# Mutating a minibinder against a pyridoxamine 5'-phosphate oxidase N-terminal domain-containing protein

The target is a pyridoxamine 5'-phosphate oxidase N-terminal domain-containing protein.

Target sequence: MSKPAVKPILPEEVEALARAVVQADRFPHLATISGDQPCVRPVSPVRTDGFTVYVANLRSYHKTAEIAANPKVELCYLDDHHDQVRLTGVAEIVTERPVLQEIWDTSPLLRQYLGSLDNPALIIYRIRPTRVRFMREWALEYHDVPLPAGTATTTPPAATAAPAGPTAATGKSGA

Starting minibinder: GELTKKQREEIEREVDEFAQAAAKLIDAAKEALGDKQQDAPEDLFNYLLIAVDLYGEYLEKKARQ

Backbone model:
Amino acid sequence: MSKPAVKPILPEEVEALARAVVQADRFPHLATISGDQPCVRPVSPVRTDGFTVYVANLRSYHKTAEIAANPKVELCYLDDHHDQVRLTGVAEIVTERPVLQEIWDTSPLLRQYLGSLDNPALIIYRIRPTRVRFMREWALEYHDVPLPAGTATTTPPAATAAPAGPTAATGKSGA
Amino acid sequence: GELTKKQREEIEREVDEFAQAAAKLIDAAKEALGDKQQDAPEDLFNYLLIAVDLYGEYLEKKARQ
């Protein structure tokens, strides 16, 4: 038996520990609902601000109809040490042009595949958290991350840097 | 170390070329699988989003050494 004793998690540490897991797992799983059937798949968030997560989607993909009918979603993150975050939230379509432009400017695949930010196939979801839970490997206990009162925030938390994308490539028009 | 302007421009061009090839692969998968089998093209789209990022990170790492 060589597993070290689990260090207690101080309440003031929970947010930072959860943020580290969210930053470390670049392929979280997104759960949606299709009627009464749970659906899940990996996604590659294009931006994360605190616990607000942005996911690129194309209008023809299955999750489009699922989220339109039921915007309640959950992300599950797992890092290399098996620390976990479950982010329960509500997905909404981003309409703010400056936000779309920043994501576009840092996403070479979106630029090359879609050609224009105005391509009607592009949907960017913003998942606003309603609950964030952290669990350390082997702790068998989830700790809630404090969120602004009652619901998804309308005031962004003070931003810690999301991992910078590896490049800011200039796009080639392909559309 | 810090990347020079020339190095950053070369990395951006390399990443754009890779992203262009990745975009063609998405369309090829969609055509091969048809409209009713969109799970595989959707999964491929998400995998390629991260693959393009990882390629850029690899190039930056190599250039800094």

All structures and binding outcomes here come from computational prediction, and none has been measured in an experiment.

## 1. E42F

E42F is predicted to be deleterious. In the starting design, E42 on the binder's second helix lies against target Y61 and forms a salt bridge with target K63. Phenylalanine has no charge to offer the lysine and finds no stable contact of its own. Elsewhere, binder F45 picks up target Y113, while binder D27 loses its hold on that tyrosine. The likely lesson is that this site suits a carboxylate better than an aromatic ring.

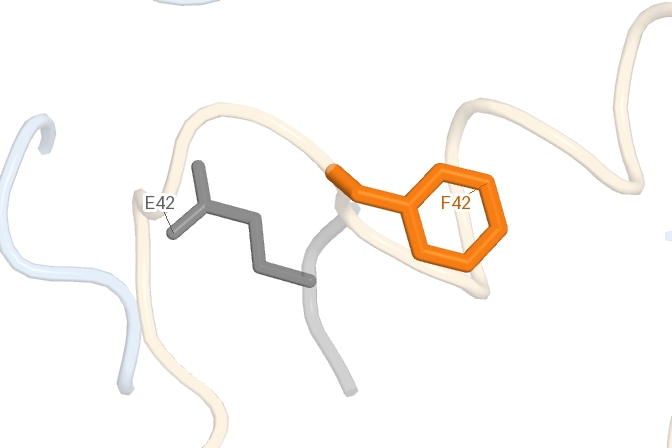
E42F, with the old binder overlaid on the new pose and no target residue near enough to draw; close-ups show the old side chain in gray, the new one in orange and target residues in blue. The close-ups each come from a single predicted structure, whose polar contacts are dashed; the discussion ignores those that don't recur across predictions.

## 2. A19T

With A19T, the modelled interface deteriorates. Binder A19, on the first helix, nestles against P108 and Q112 in a target helix. Threonine keeps both and also reaches L109, but binder V15 comes away from P108, and the salt bridge between binder D16 and target R111 breaks. The branched side chain probably holds the helices apart, costing more than it adds.

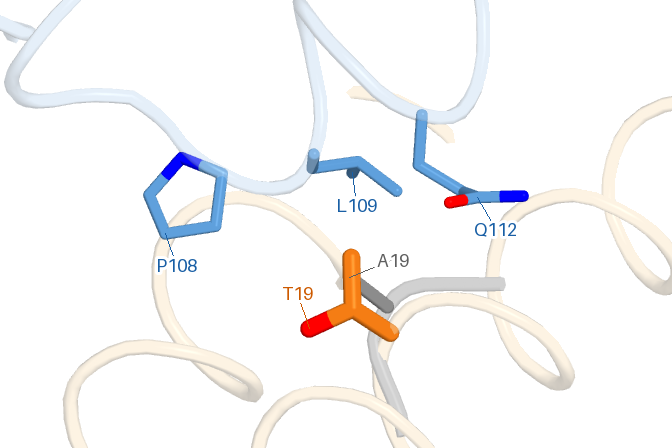
A19T beside target P108, L109 and Q112.

## 3. A19L

A19L is strongly disfavored by the calculation. Leucine touches the same target residues as threonine, and the binder again loses the V15 contact and the D16 salt bridge. This time binder A23 also parts from target Q112. The larger side chain does more damage, which suggests that space is the constraint at position 19. The parent sequence keeps alanine.

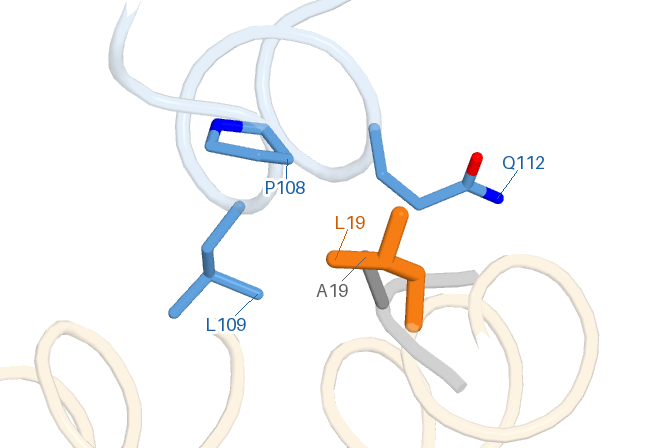
A19L with target P108, L109 and Q112.

## 4. N46Q

N46Q is predicted to be beneficial. The original asparagine, on the binder's second helix, rests on target V43 and hydrogen bonds with S44 in the same loop. Glutamine retains the V43 contact and the bond to the S44 backbone, and adds a bond to the backbone of A56 in a target strand. Its extra methylene plausibly lets the amide span loop and strand.

Nearby, binder E42 gains hydrogen bonds to the backbone of target H62 and K63, and binder F45 reaches target L109, although binder L49 leaves S44. This variant becomes the parent sequence.

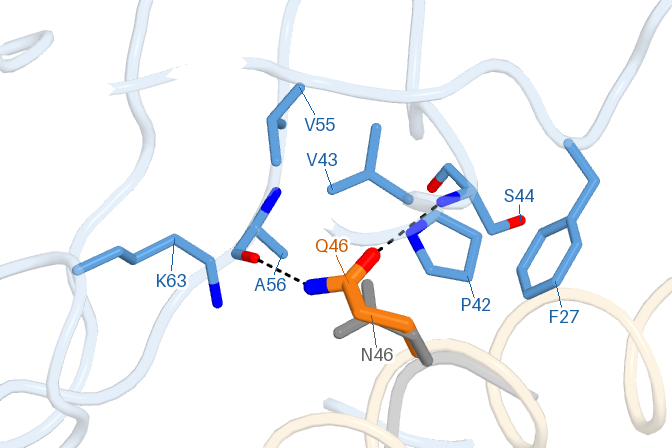
N46Q among target residues including V43, S44 and A56.

## 5. D53I+E57W

The calculation disfavors D53I+E57W, a pair of mutations late in the second helix. Binder D53 only grazes target R26, T106 and P108, whereas isoleucine settles against P108. Binder E57 forms a salt bridge with R26, which tryptophan replaces with packing alone. The binder also loses the E42 bond to the target K63 backbone and the F45 contact with L109. Giving up a charge pair is a plausible cause, but the effects of the two mutations cannot be separated.

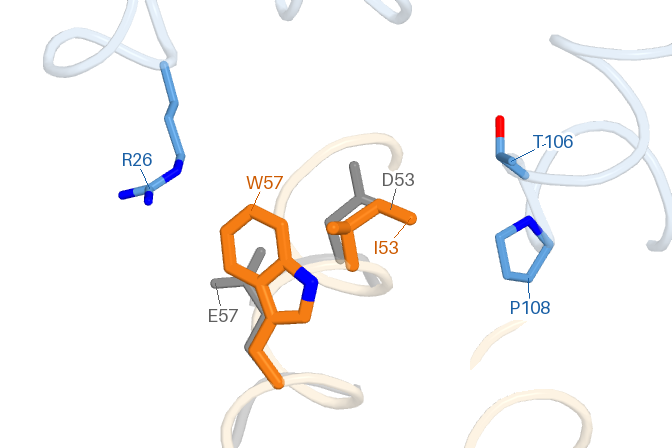
D53I+E57W near target R26, T106 and P108.

## 6. Q20K

Q20K is predicted to be neutral. In the parent sequence, Q20 on the first helix just brushes target Q112. Lysine lies more fully against that residue but makes no hydrogen bond or salt bridge. The added contact appears to count for little, and the mutation is not kept here.

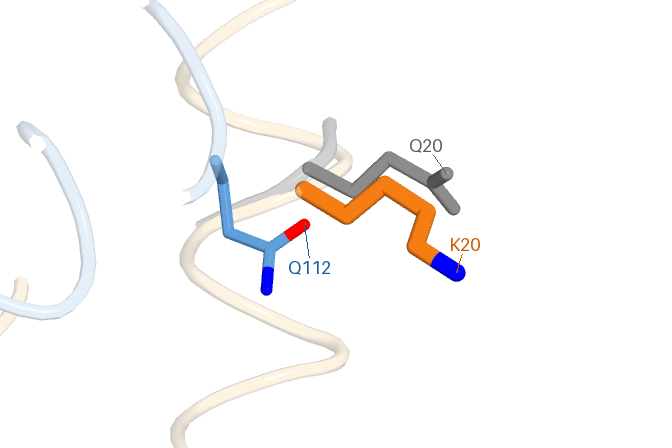
Q20K next to target Q112.

## 7. Q20K+I50G

The modelled interface improves with Q20K+I50G. Binder K20 again lies against target Q112. On the second helix, I50 had been in contact with target R26, F27 and S44. Glycine gives up that packing, and its backbone hydrogen bonds to S44. Binder F45 also loses touch with target L109.

Since Q20K alone was neutral, I50G is the likelier source of the gain, though it is never tested by itself. Glycine usually destabilizes a helix, but here the absence of a side chain may let the backbone approach the target loop. Both mutations enter the parent sequence.

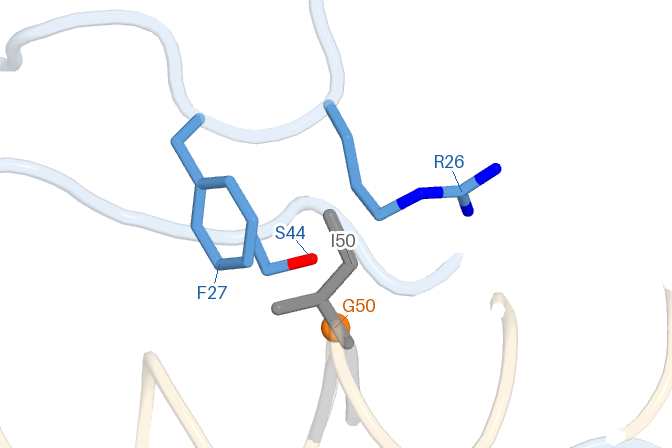
I50G with target R26, F27 and S44.

## 8. Q46Y+G50Q

Q46Y+G50Q is predicted to be damaging. Tyrosine at binder position 46 touches target V43, S44, A56 and K63. It keeps the hydrogen bond to the A56 backbone and adds one to K63, but lacks glutamine's bond to the S44 backbone. At position 50, glutamine replaces glycine's backbone bond with side-chain bonds to target R26 and S44, and leans on R26 and F27.

Meanwhile, binder E42 loses its packing on target H62 and its bonds to the H62 and K63 backbone. The added bulk may disturb how the helix sits, though neither mutation can be singled out. New local contacts do not guarantee a better overall fit.

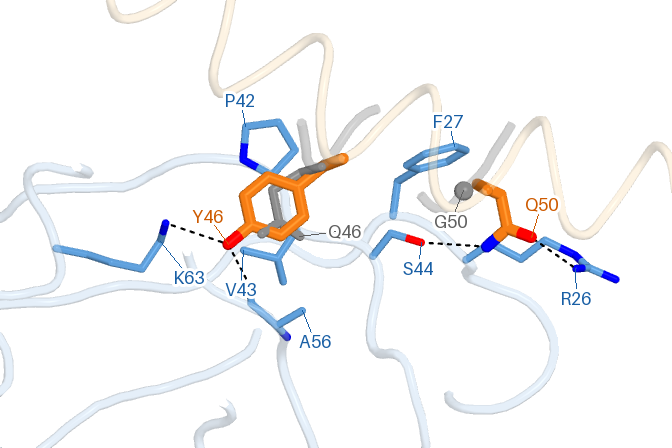
Q46Y+G50Q among target residues including R26, F27, S44, A56 and K63.

## 9. A51L

A51L is predicted to be tolerated, without any gain. Alanine at this second-helix position is only marginally in contact with target F27, and the same is true of leucine. The extra hydrophobic surface seems to find no partner, so the parent sequence is unchanged.

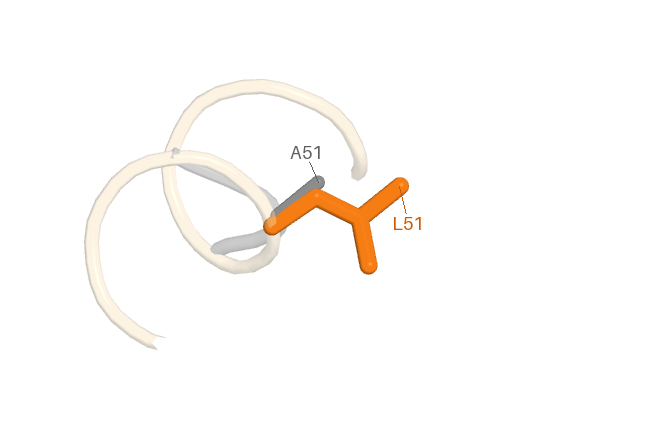
A51L, with no target residue close enough to be drawn.

## 10. K20S

The calculation is indifferent to K20S. Serine touches target Q112, as lysine does, despite being short and uncharged. Glutamine, lysine and serine have now performed similarly in direct comparisons, suggesting that binder position 20 needs no particular length or charge. Lysine stays.

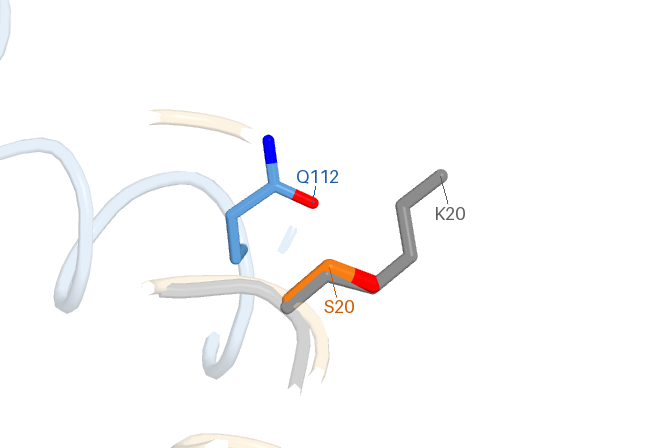
K20S alongside target Q112.

## 11. Y47F

Y47F leaves the modelled interface about as good as before. Binder Y47, on the second helix, rests against F27 in a target loop, and phenylalanine does likewise. The tyrosine hydroxyl makes no hydrogen bond to the target, which probably explains why removing it matters so little. The parent sequence retains tyrosine.

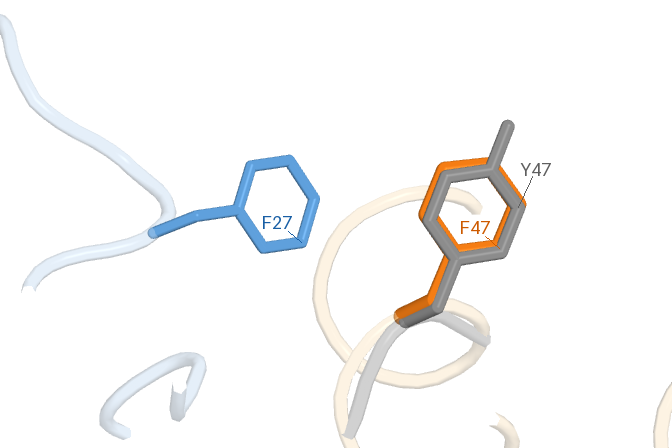
Y47F against target F27.

## 12. V15I+D43E

Together, V15I+D43E are predicted to be neutral. Each adds a carbon while preserving the side chain's chemistry. On the first helix, isoleucine meets target P108 just as valine does. On the second, glutamate remains at the fringe of target R41, like aspartate, and forms no salt bridge. Binder E42 stops packing against target H62, with no evident overall cost. Neither mutation is carried forward.

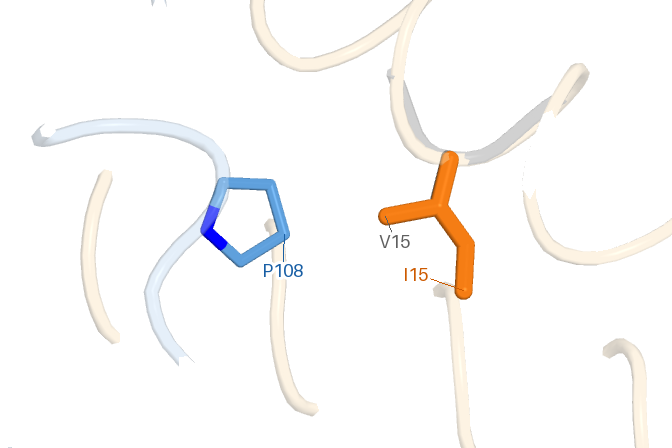
V15I beside target P108.

## 13. L54F

L54F is neither favored nor disfavored by the calculation. Binder L54, on the second helix, lies against target R26, and phenylalanine takes over that contact. An aromatic ring can interact favorably with arginine, but here it seems to offer nothing beyond what leucine supplies. Leucine remains in place.

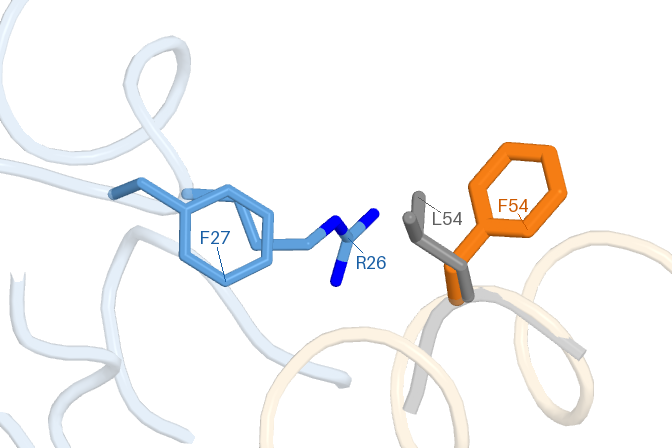
L54F near target R26 and F27.

## 14. Q46L

Q46L is predicted to be highly damaging. Leucine cannot make glutamine's side-chain hydrogen bonds to the backbone of target S44 and A56, and it loses the V43 contact too. Only a bond from its own backbone to S44 is left. Binder E42 also loses its packing on target H62 and its bond to the K63 backbone. Around target Y113, binder K30 and F45 gain contacts while D27 stops packing.

This single mutation supports the reading that position 46 needs a polar group able to reach the target's backbone. Glutamine is retained.

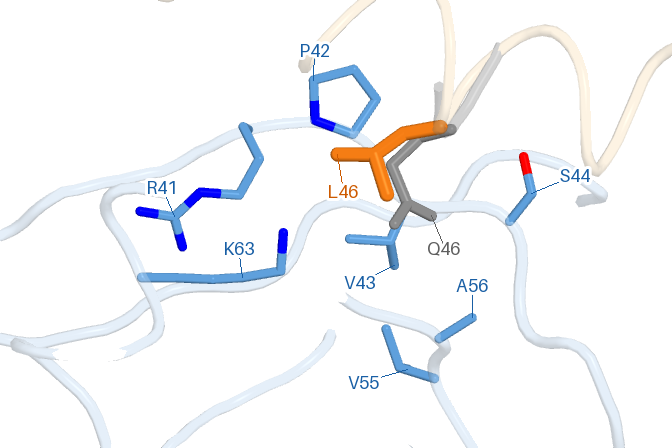
Q46L among target residues including V43, S44, A56 and K63.

## 15. P41I

P41I is predicted to be advantageous. At this position early in the binder's second helix, proline and isoleucine both only skim target Y61. The differences lie elsewhere: binder K30 gains a hydrogen bond to target Y113, and binder L54 reaches target F27. In exchange, binder K20 leaves Q112, F45 leaves N57, and E42 loses its bond to the K63 backbone.

These contacts do not clearly explain the gain, especially as the K30 bond also appeared with Q46L. Replacing a rigid proline may let the helix settle differently. I41 joins the parent sequence.

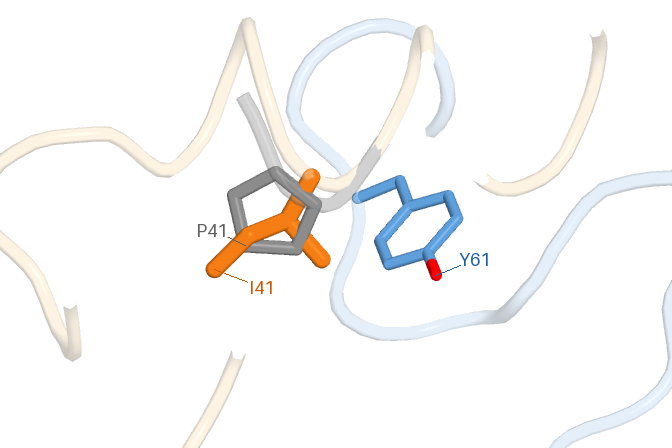
P41I near target Y61.

## 16. Y47M

Y47M is predicted to make no appreciable difference. Methionine has only glancing contact with target F27, where tyrosine sat against the ring, and binder K20 regains its contact with target Q112. Taken with Y47F, this suggests that aromatic packing at position 47 is dispensable. The mutation is not adopted.

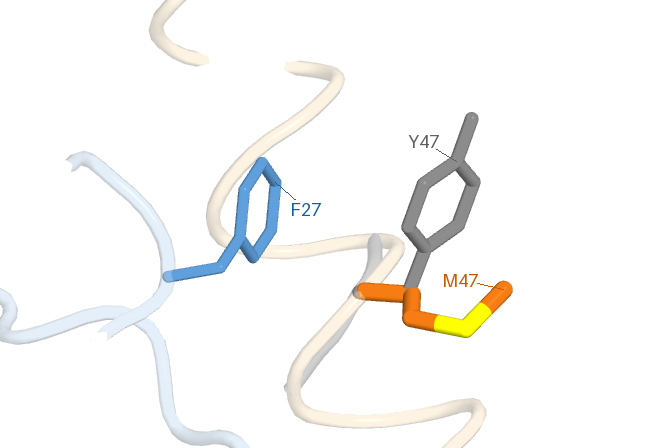
Y47M beside target F27.

## What the target wants from a binder

The best design is variant 15, which carries Q20K+P41I+N46Q+I50G. The calculation favors it over the starting design by a wide margin, and its interface is predicted with confidence.

Final sequence: GELTKKQREEIEREVDEFAKAAAKLIDAAKEALGDKQQDAIEDLFQYLLGAVDLYGEYLEKKARQ

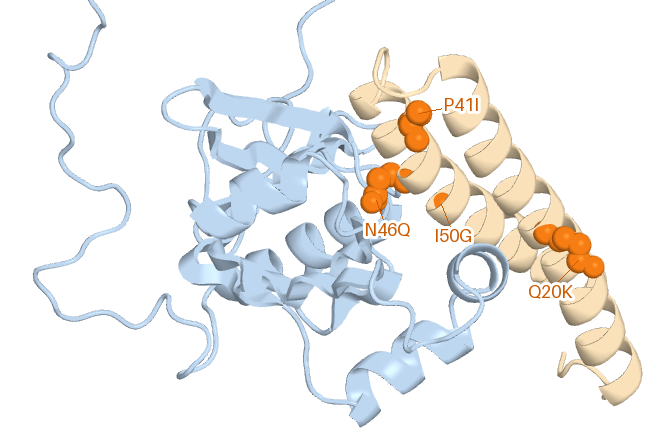
The final complex, with the target in pale blue, the binder in pale orange and the side chains that differ from the start as orange spheres.

The predictions favor a close, polar fit along the binder's second helix. Glutamine at 46 reaches the backbone of target S44 and A56, and glycine at 50 appears to make room for its own backbone to bond with S44. Binder E42 pairs with target K63 and E57 with target R26, although the evidence for E57 comes from a double mutation. Isoleucine is preferred to proline at 41, for reasons that remain unclear.

On the first helix, the predictions favor alanine at 19, where it faces target P108 and Q112. Its small size seems to let binder V15 meet P108 and binder D16 pair with R111. Other contacts are present in the model but untested by mutation. Binder F45 and L49 form a hydrophobic center against target residues including V46, L58, L109 and L110. Binder A23 and I26 lie against target Y113, D27 and K30 hydrogen bond to it, and D39 bonds to target H62.

Binder positions 15, 20, 43, 47, 51 and 54 tolerate the substitutions tried, with no clear predicted benefit. The changes to avoid are added bulk at 19, probably also at 50, and hydrophobic replacements for the polar side chains at 42 and 46.